# Shaping a minibinder against peptide deformylase

The starting design is a 74-residue minibinder with three helices and a long acidic tail. Its first and third helices rest on the target's surface, while the tail reaches into a pocket. The target is peptide deformylase, which removes the formyl group from newly made proteins.

Target sequence: MPAQTILQYPHPVLKKVCHTVTAIDEAIRGLIDDLIETMREGPGSVGVAAPQIGVTLRVCVIDVSGSRHGKDNNHGLLLMVNPEIVDRSGNAVMREGCMSVPDYTGDVERSTEVRVRFLDGADGSEREITASGFEAVAIQHEMDHLDGILFLDRIVSIKTGLFRRKNYK

Starting binder: DFLQTMVNMLMSLLERADAGDSFIKKKRKKLLDALADYDGDDAKLTKIMEPLMKDVLDYVAAQNDEDSDSDENQ

Predicted starting complex, target first:
Amino acid sequence: MPAQTILQYPHPVLKKVCHTVTAIDEAIRGLIDDLIETMREGPGSVGVAAPQIGVTLRVCVIDVSGSRHGKDNNHGLLLMVNPEIVDRSGNAVMREGCMSVPDYTGDVERSTEVRVRFLDGADGSEREITASGFEAVAIQHEMDHLDGILFLDRIVSIKTGLFRRKNYK
Amino acid sequence: DFLQTMVNMLMSLLERADAGDSFIKKKRKKLLDALADYDGDDAKLTKIMEPLMKDVLDYVAAQNDEDSDSDENQ
């Protein structure tokens, strides 16, 4: 499956609250394949949510295992259908970027540990994991997309916490 | 709808930026004037708002050092 076009801020689909998936059928499997391909093709990408490719369903994919910050602490490729954070703890400010906001990064406050319940996109089974550090940040970032929230909306102080990327335009 | 979502995003951005800053005040005035002049032509208002959003983001980011080390996208 070819990688899909990433919708960019201020595209209004990025602000939509996504709908719950009722069944993991061939359409949902196709969507998951599209998300994985889009993530793999995006330089530096560790996650993609369905609304970023124009689909308003509660599906996202995360894989921090190949990243500098996530390589030593991760669950590999996560295919999350209808994810829900059921517990969280800790707090840290971390720098975030997003393919939907290609020219900027920002300092965002996140929980450093989350417990997430979801349907596994690979086989439809119910899963619950505890993620921490960079993987926890990535999961929260992608789950925000499902609620129409961008990292721009969560920057601790927009005046001091918004940065321009130097060479990735 | 599409246009109202863009208005809401730009209003939110301007509220979070420094209200006392002369550049931000000028951009807020431009938005308010465009809204007051709105005659139902969505394309005309969109063409005014898109560069305003970019100008505000660029201005705010320019107050800080560039992020030369980040190539990751969560």
């Amino acid at each position: 499956m070819p990688a899909q076009t990433i919708l960019q801020y201020p595209h209004p689909v990025l602000k939509k609250v996504c709908h719950t998936v009722t069944a993991i059928d061939e359409a949902i499997r196709g969507l998951i394949d599209d998300l994985i391909e889009t993530m793999r093709e995006g330089p530096g990408s560790v996650g993609v949510a369905a609304p970023q490719i124009g689909v308003t369903l509660r599906v996202c994919v995360i894989d921090v295992s190949g990243s500098r910050h996530g390589k030593d602490n991760n669950h590999g490729l996560l295919l999350m259908v209808n994810p829900e954070i059921v517990d969280r703890s800790g707090n840290a400010v971390m720098r975030e970027g997003c393919m939907s906001v290609p020219d900027y990064t920002g300092d965002v406050e996140r929980s450093t540990e989350v417990r997430v319940r979801f349907l596994d996109g690979a086989d439809g089974s119910e899963r619950e994991i505890t993620a921490s550090g960079f993987e926890a940040v990535a999961i929260q970032h992608e789950m925000d997309h499902l609620d129409g929230i961008l990292f721009l909306d969560r920057i601790v102080s927009i005046k001091t916490g918004l940065f321009r990327r130097k060479n990735y335009k | 709808d599409f246009l109202q979502t863009m208005v809401n995003m730009l209003m939110s951005l301007l509220e979070r930026a420094d209200a006392g800053d002369s550049f931000i005040k000028k951009k807020r005035k431009k938005l308010l004037d465009a809204l007051a002049d709105y005659d139902g032509d969505d394309a005309k208002l969109t063409k005014i708002m898109e560069p305003l959003m970019k100008d505000v983001l660029d201005y705010v980011a320019a107050q800080n050092d560039e992020d030369s080390d980040s190539d990751e996208n969560q």

All structures and binding outcomes here are a model's predictions, and none has been measured.

Binder helix 1 lies across target Y9, P10, P12 and K15, and helix 3 meets target Y9, Y104 and the stretch from I158 to R164. The tail ends in N73 and Q74, which hydrogen-bond to the pocket's backbone. Each mutant is compared with the parent sequence, the best design so far. Mutations always refer to the binder.

## L13E/R16Q/N73H

What happens when helix 1 trades leucine and arginine for glutamate and glutamine, and the tail gains a histidine?

Result: Predicted binding is far weaker, and the model cannot place the binder reliably. In the parent, L13 grazes target Y9 and I158, R16 hydrogen-bonds to the backbone of target L152, and N73 bonds to the backbone of target P43, C98 and M99. A histidine ring may fit that network poorly, but any of the mutations could be responsible.

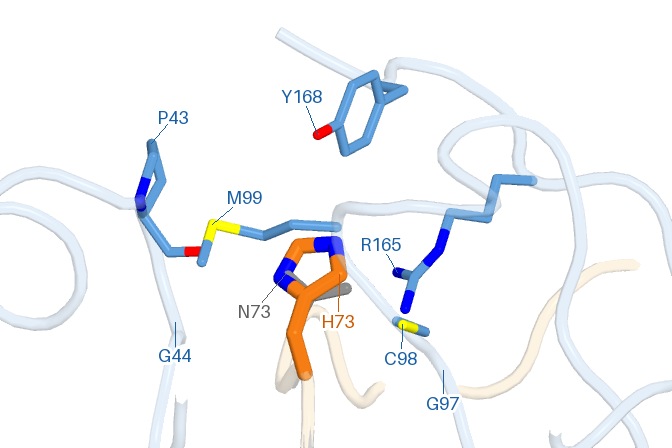
N73H near target P43, G44, C98 and M99, with the old side chain gray, the new one orange and target residues blue. Dashes in these pictures mark polar contacts in a single prediction; the text goes by what most predictions agree on, which may be fewer bonds.

## L13Y

How does an aromatic ring fare at this helix 1 position?

Result: The mutant scores below the parent. Tyrosine packs against target I158, which leucine only brushes, but distant binder D67 loses its salt bridge to target R95 and its hydrogen bond to T105. The larger ring may shift how the binder sits.

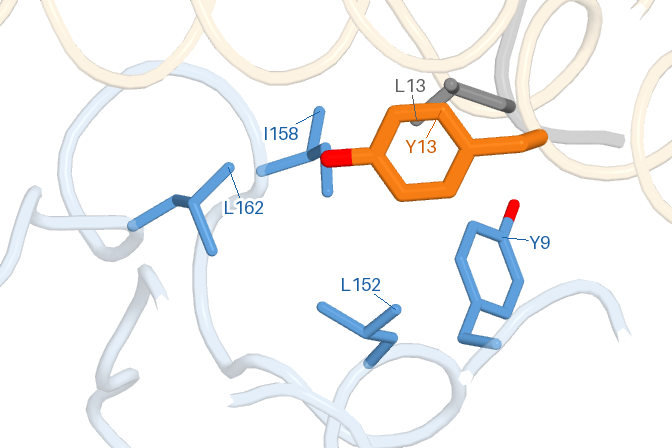
L13Y beside target Y9, L152, I158 and L162.

## V60Q

Can helix 3 take a polar side chain in place of valine?

Result: Computed binding drops sharply, leaving no dependable pose. V60 nestles against target I158, K159 and L162. This largely greasy patch probably suits a compact hydrocarbon better than a longer amide that needs hydrogen-bond partners.

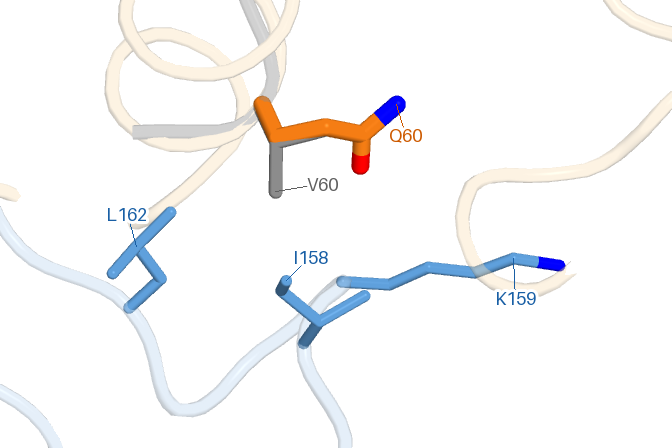
V60Q beside target I158, K159 and L162.

## L13A

What if position 13 shrinks to alanine?

Result: The mutant is far inferior by the score, and its placement is uncertain. Leucine's faint contact with target Y9 and I158 hardly explains this. Since tyrosine also loses ground, leucine may be the size that best supports the binder's own packing.

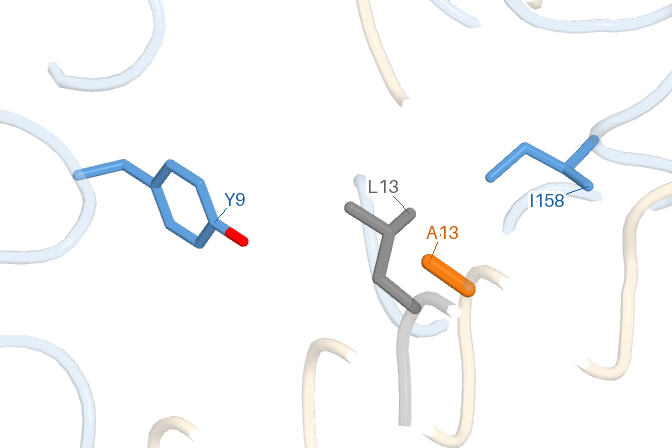
L13A near target Y9 and I158.

## L57V/D65E/D69E/Q74N

Do small changes of length in helix 3 and the tail matter?

Result: The mutant badly underperforms in silico, with no trustworthy complex. In the parent, L57 packs against target Y9 and Y104, and Q74 reaches target F134, A138 and H141, while both aspartates are peripheral. Shortening 57 or 74 could leave a gap, though neither is tested alone.

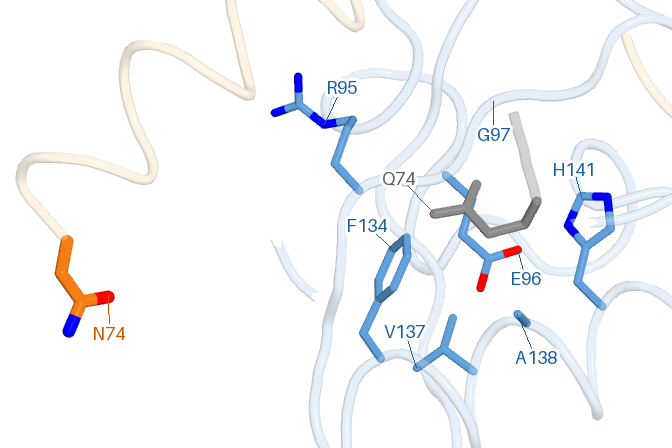
Q74N, overlaid on the parent's pose, among target G97, F134, A138 and H141.

## R16K/L57I

What about swapping one residue in each contacting helix for a close relative?

Result: Predicted binding is much weaker, and no pose is convincing. Lysine keeps the charge but lacks the flat guanidinium of R16, which lies by target L152, D153 and I158. Isoleucine branches earlier than leucine and may fit target Y9 and Y104 differently. Either could account for the loss.

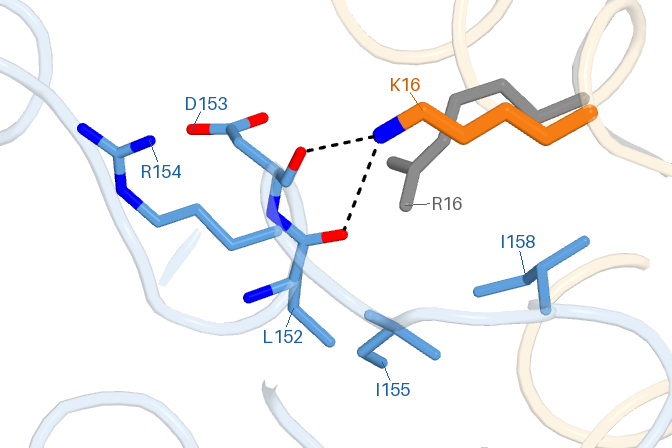
R16K beside target L152, D153 and I158.

## R16A

What follows from trimming this helix 1 arginine alone?

Result: The mutant scores far below the parent and has no reliable placement. Alanine can neither reach the backbone of target L152 nor span D153 and I158. This single mutation suggests that arginine is an anchor, consistent with the earlier glutamine and lysine mutants.

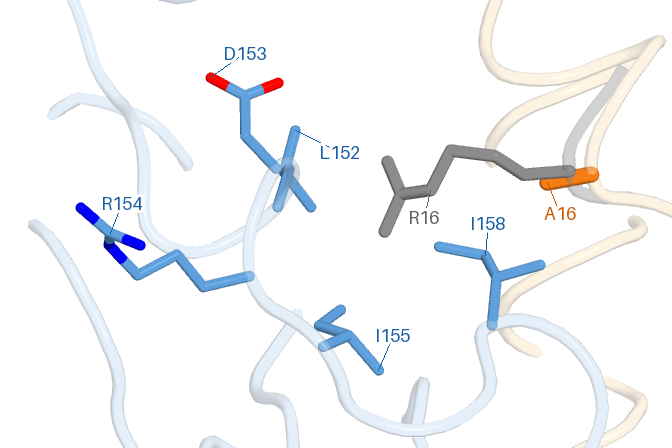
R16A, overlaid on the parent's pose, near target L152, D153 and I158.

## E50K/S70A

How does a charge reversal in helix 3 combine with removing a hydroxyl from the tail?

Result: Computed binding goes up, and this becomes the parent sequence. K50 brushes target P10, whereas glutamate has no lasting contact. A70 packs against target R165, which serine only skims, and binder N73 gains a hydrogen bond to target Y168. The tail may be better seated, but the mutations share the credit.

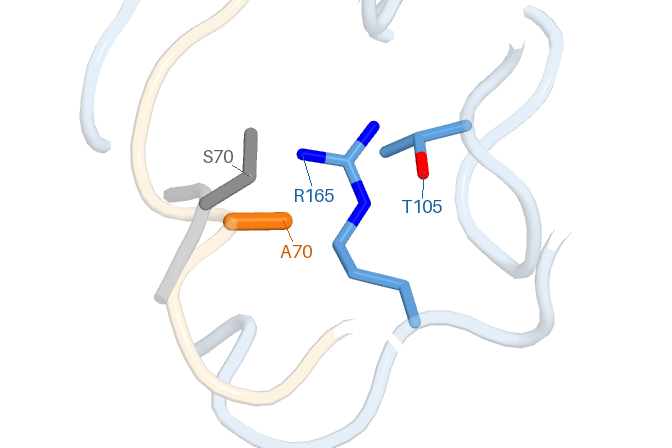
S70A near target T105 and R165.

## A17K/Q74E

What does a positive charge just after helix 1 do alongside a negative one at the tail's tip?

Result: The mutant is greatly inferior by the score, with no settled pose. A17 sits at the edge of target I158 and K159, where lysine might meet repulsion. Q74 donates hydrogen bonds to the backbone of target R95 and G97. A glutamate side chain cannot do that and would carry charge toward target E96. Both explanations remain possible.

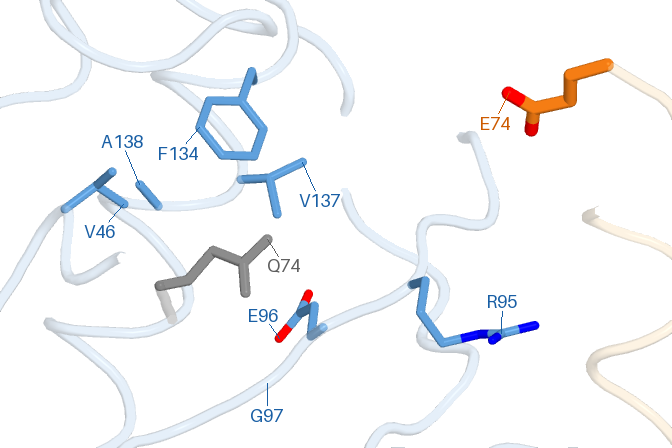
Q74E, overlaid on the parent's pose, near target R95, E96, G97 and F134.

## Q74F

Does the tail's tip accept phenylalanine?

Result: Predicted binding is weaker. The ring adds packing with target V46 and V137 and retains F134, A138 and H141. However, glutamine's side-chain bonds to the backbone of target R95 and G97 disappear. In this parent, the extra packing apparently does not repay that loss.

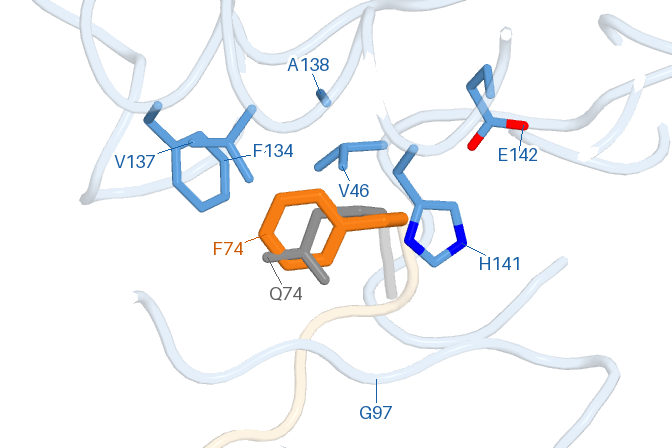
Q74F among target V46, F134, V137, A138 and H141.

## M6Y

How does tyrosine compare with methionine early in helix 1?

Result: The mutant outperforms the parent in silico and replaces it. Methionine touches target P10, while tyrosine covers both P10 and P12. Aromatic faces stack well against proline rings, which plausibly explains the gain.

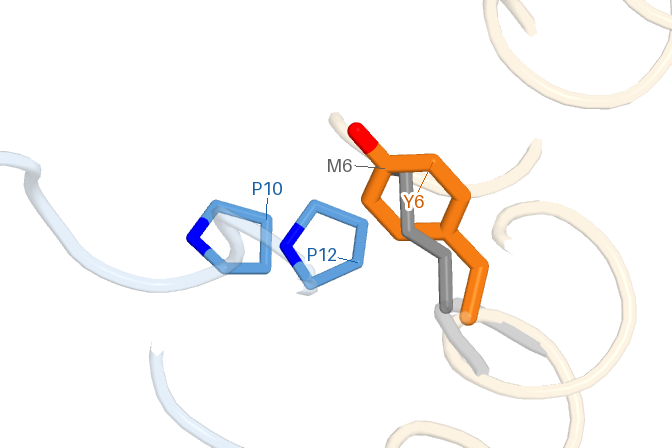
M6Y beside target P10 and P12.

## F2D/E72V/Q74F

What if phenylalanine returns at the tip, with valine nearby and aspartate at the start of helix 1?

Result: The mutant is superior by the score, so all three mutations carry forward. D2 keeps the contact with target P12. V72 exchanges glutamate's hydrogen bonds to target S67 and H69 for packing against V46 and F134, and F74 also meets F134. Binder D67 loses bonds to target R95, T105 and R164.

Valine and phenylalanine may form a hydrophobic cluster that F74 alone cannot. Yet F2D arrives with them and the parent now includes Y6, so that remains an inference.

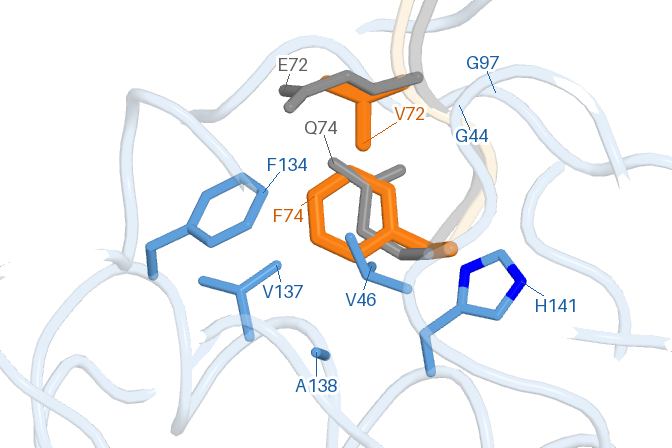
Q74F and E72V near target V46, F134, V137 and H141.

## D18G

What does glycine do in the loop after helix 1?

Result: Computed binding falls steeply. Glycine cannot make the salt bridge to target K159 that aspartate forms in the starting design. Helix 1 also shifts, as binder D2, T5 and Y6 leave target P12 and L3 takes their place. Lost charge and a looser loop could both contribute.

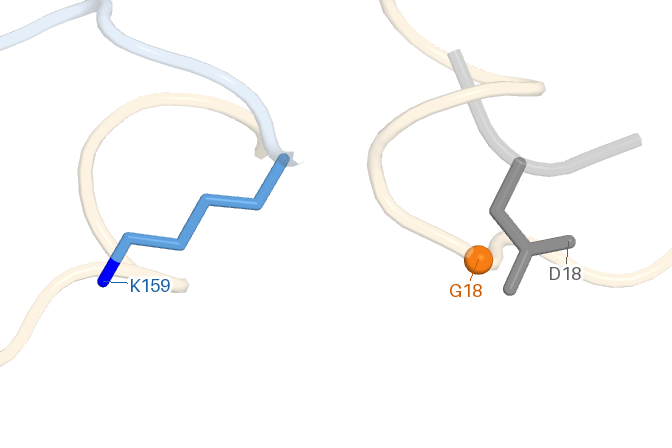
D18G near target K159.

## E15D/K27R/L32A/M49L

What comes of mutations scattered over all three helices?

Result: Predicted binding is stronger, making this the new parent. None of these positions holds a steady target contact before or after, so the interface does not explain the gain. An effect on the binder's own fold is possible.

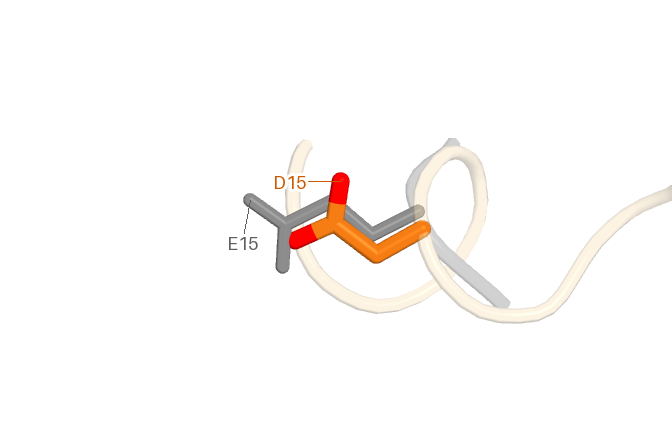
E15D, with no target residue close enough to draw.

## A17G

How much does one methyl group matter in the loop after helix 1?

Result: The mutant scores far below the parent, which stays. Both residues merely graze target I158, and glycine also brushes K159. Binder V72 loses its packing with target V46. These small changes explain little, though, as with D18G, added flexibility may unsettle the loop.

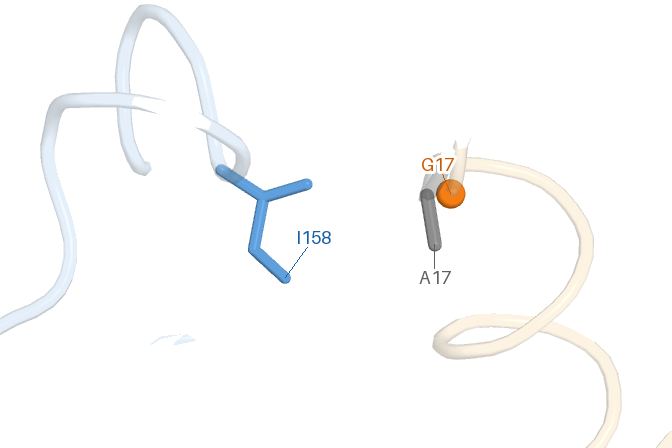
A17G near target I158.

## What the target wants

The best design carries F2D/M6Y/E15D/K27R/L32A/M49L/E50K/S70A/E72V/Q74F. It scores far above the start, and its interface is predicted with confidence.

Final binder: DDLQTYVNMLMSLLDRADAGDSFIKKRRKKLADALADYDGDDAKLTKILKPLMKDVLDYVAAQNDEDSDADVNF

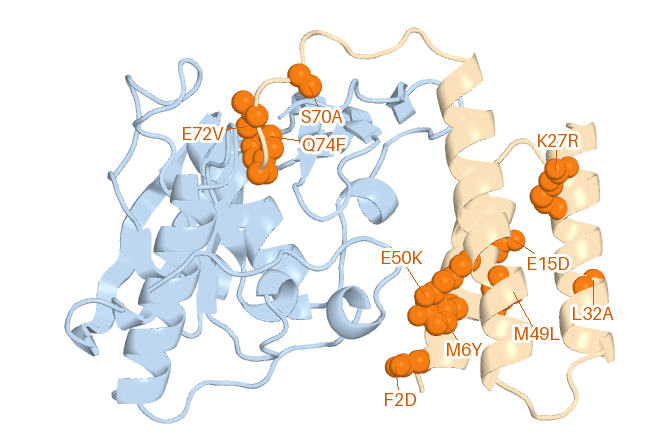
The final complex, with the target pale blue, the binder pale orange and side chains that differ from the start as orange spheres.

On helix 1, the predictions favor an aromatic ring at binder position 6 over target P10 and P12, leucine at 13, and arginine at 16 reaching the backbone of target L152 and I155. On helix 3, they favor compact, nonpolar V60 against target I158 and L162. L57 against target Y9 and Y104 looks worth keeping, although it is never changed alone.

In the tail, the best design retains N73 for its hydrogen bonds to the pocket's backbone and places A70 on target R165. Hydrophobic V72 and F74 gather around target V46 and F134, a pairing supported only in combination with F2D.

The predictions disfavor glycine at 17 or 18, glutamine at 60, shrinking or enlarging L13, truncating R16, and introducing F74 on its own.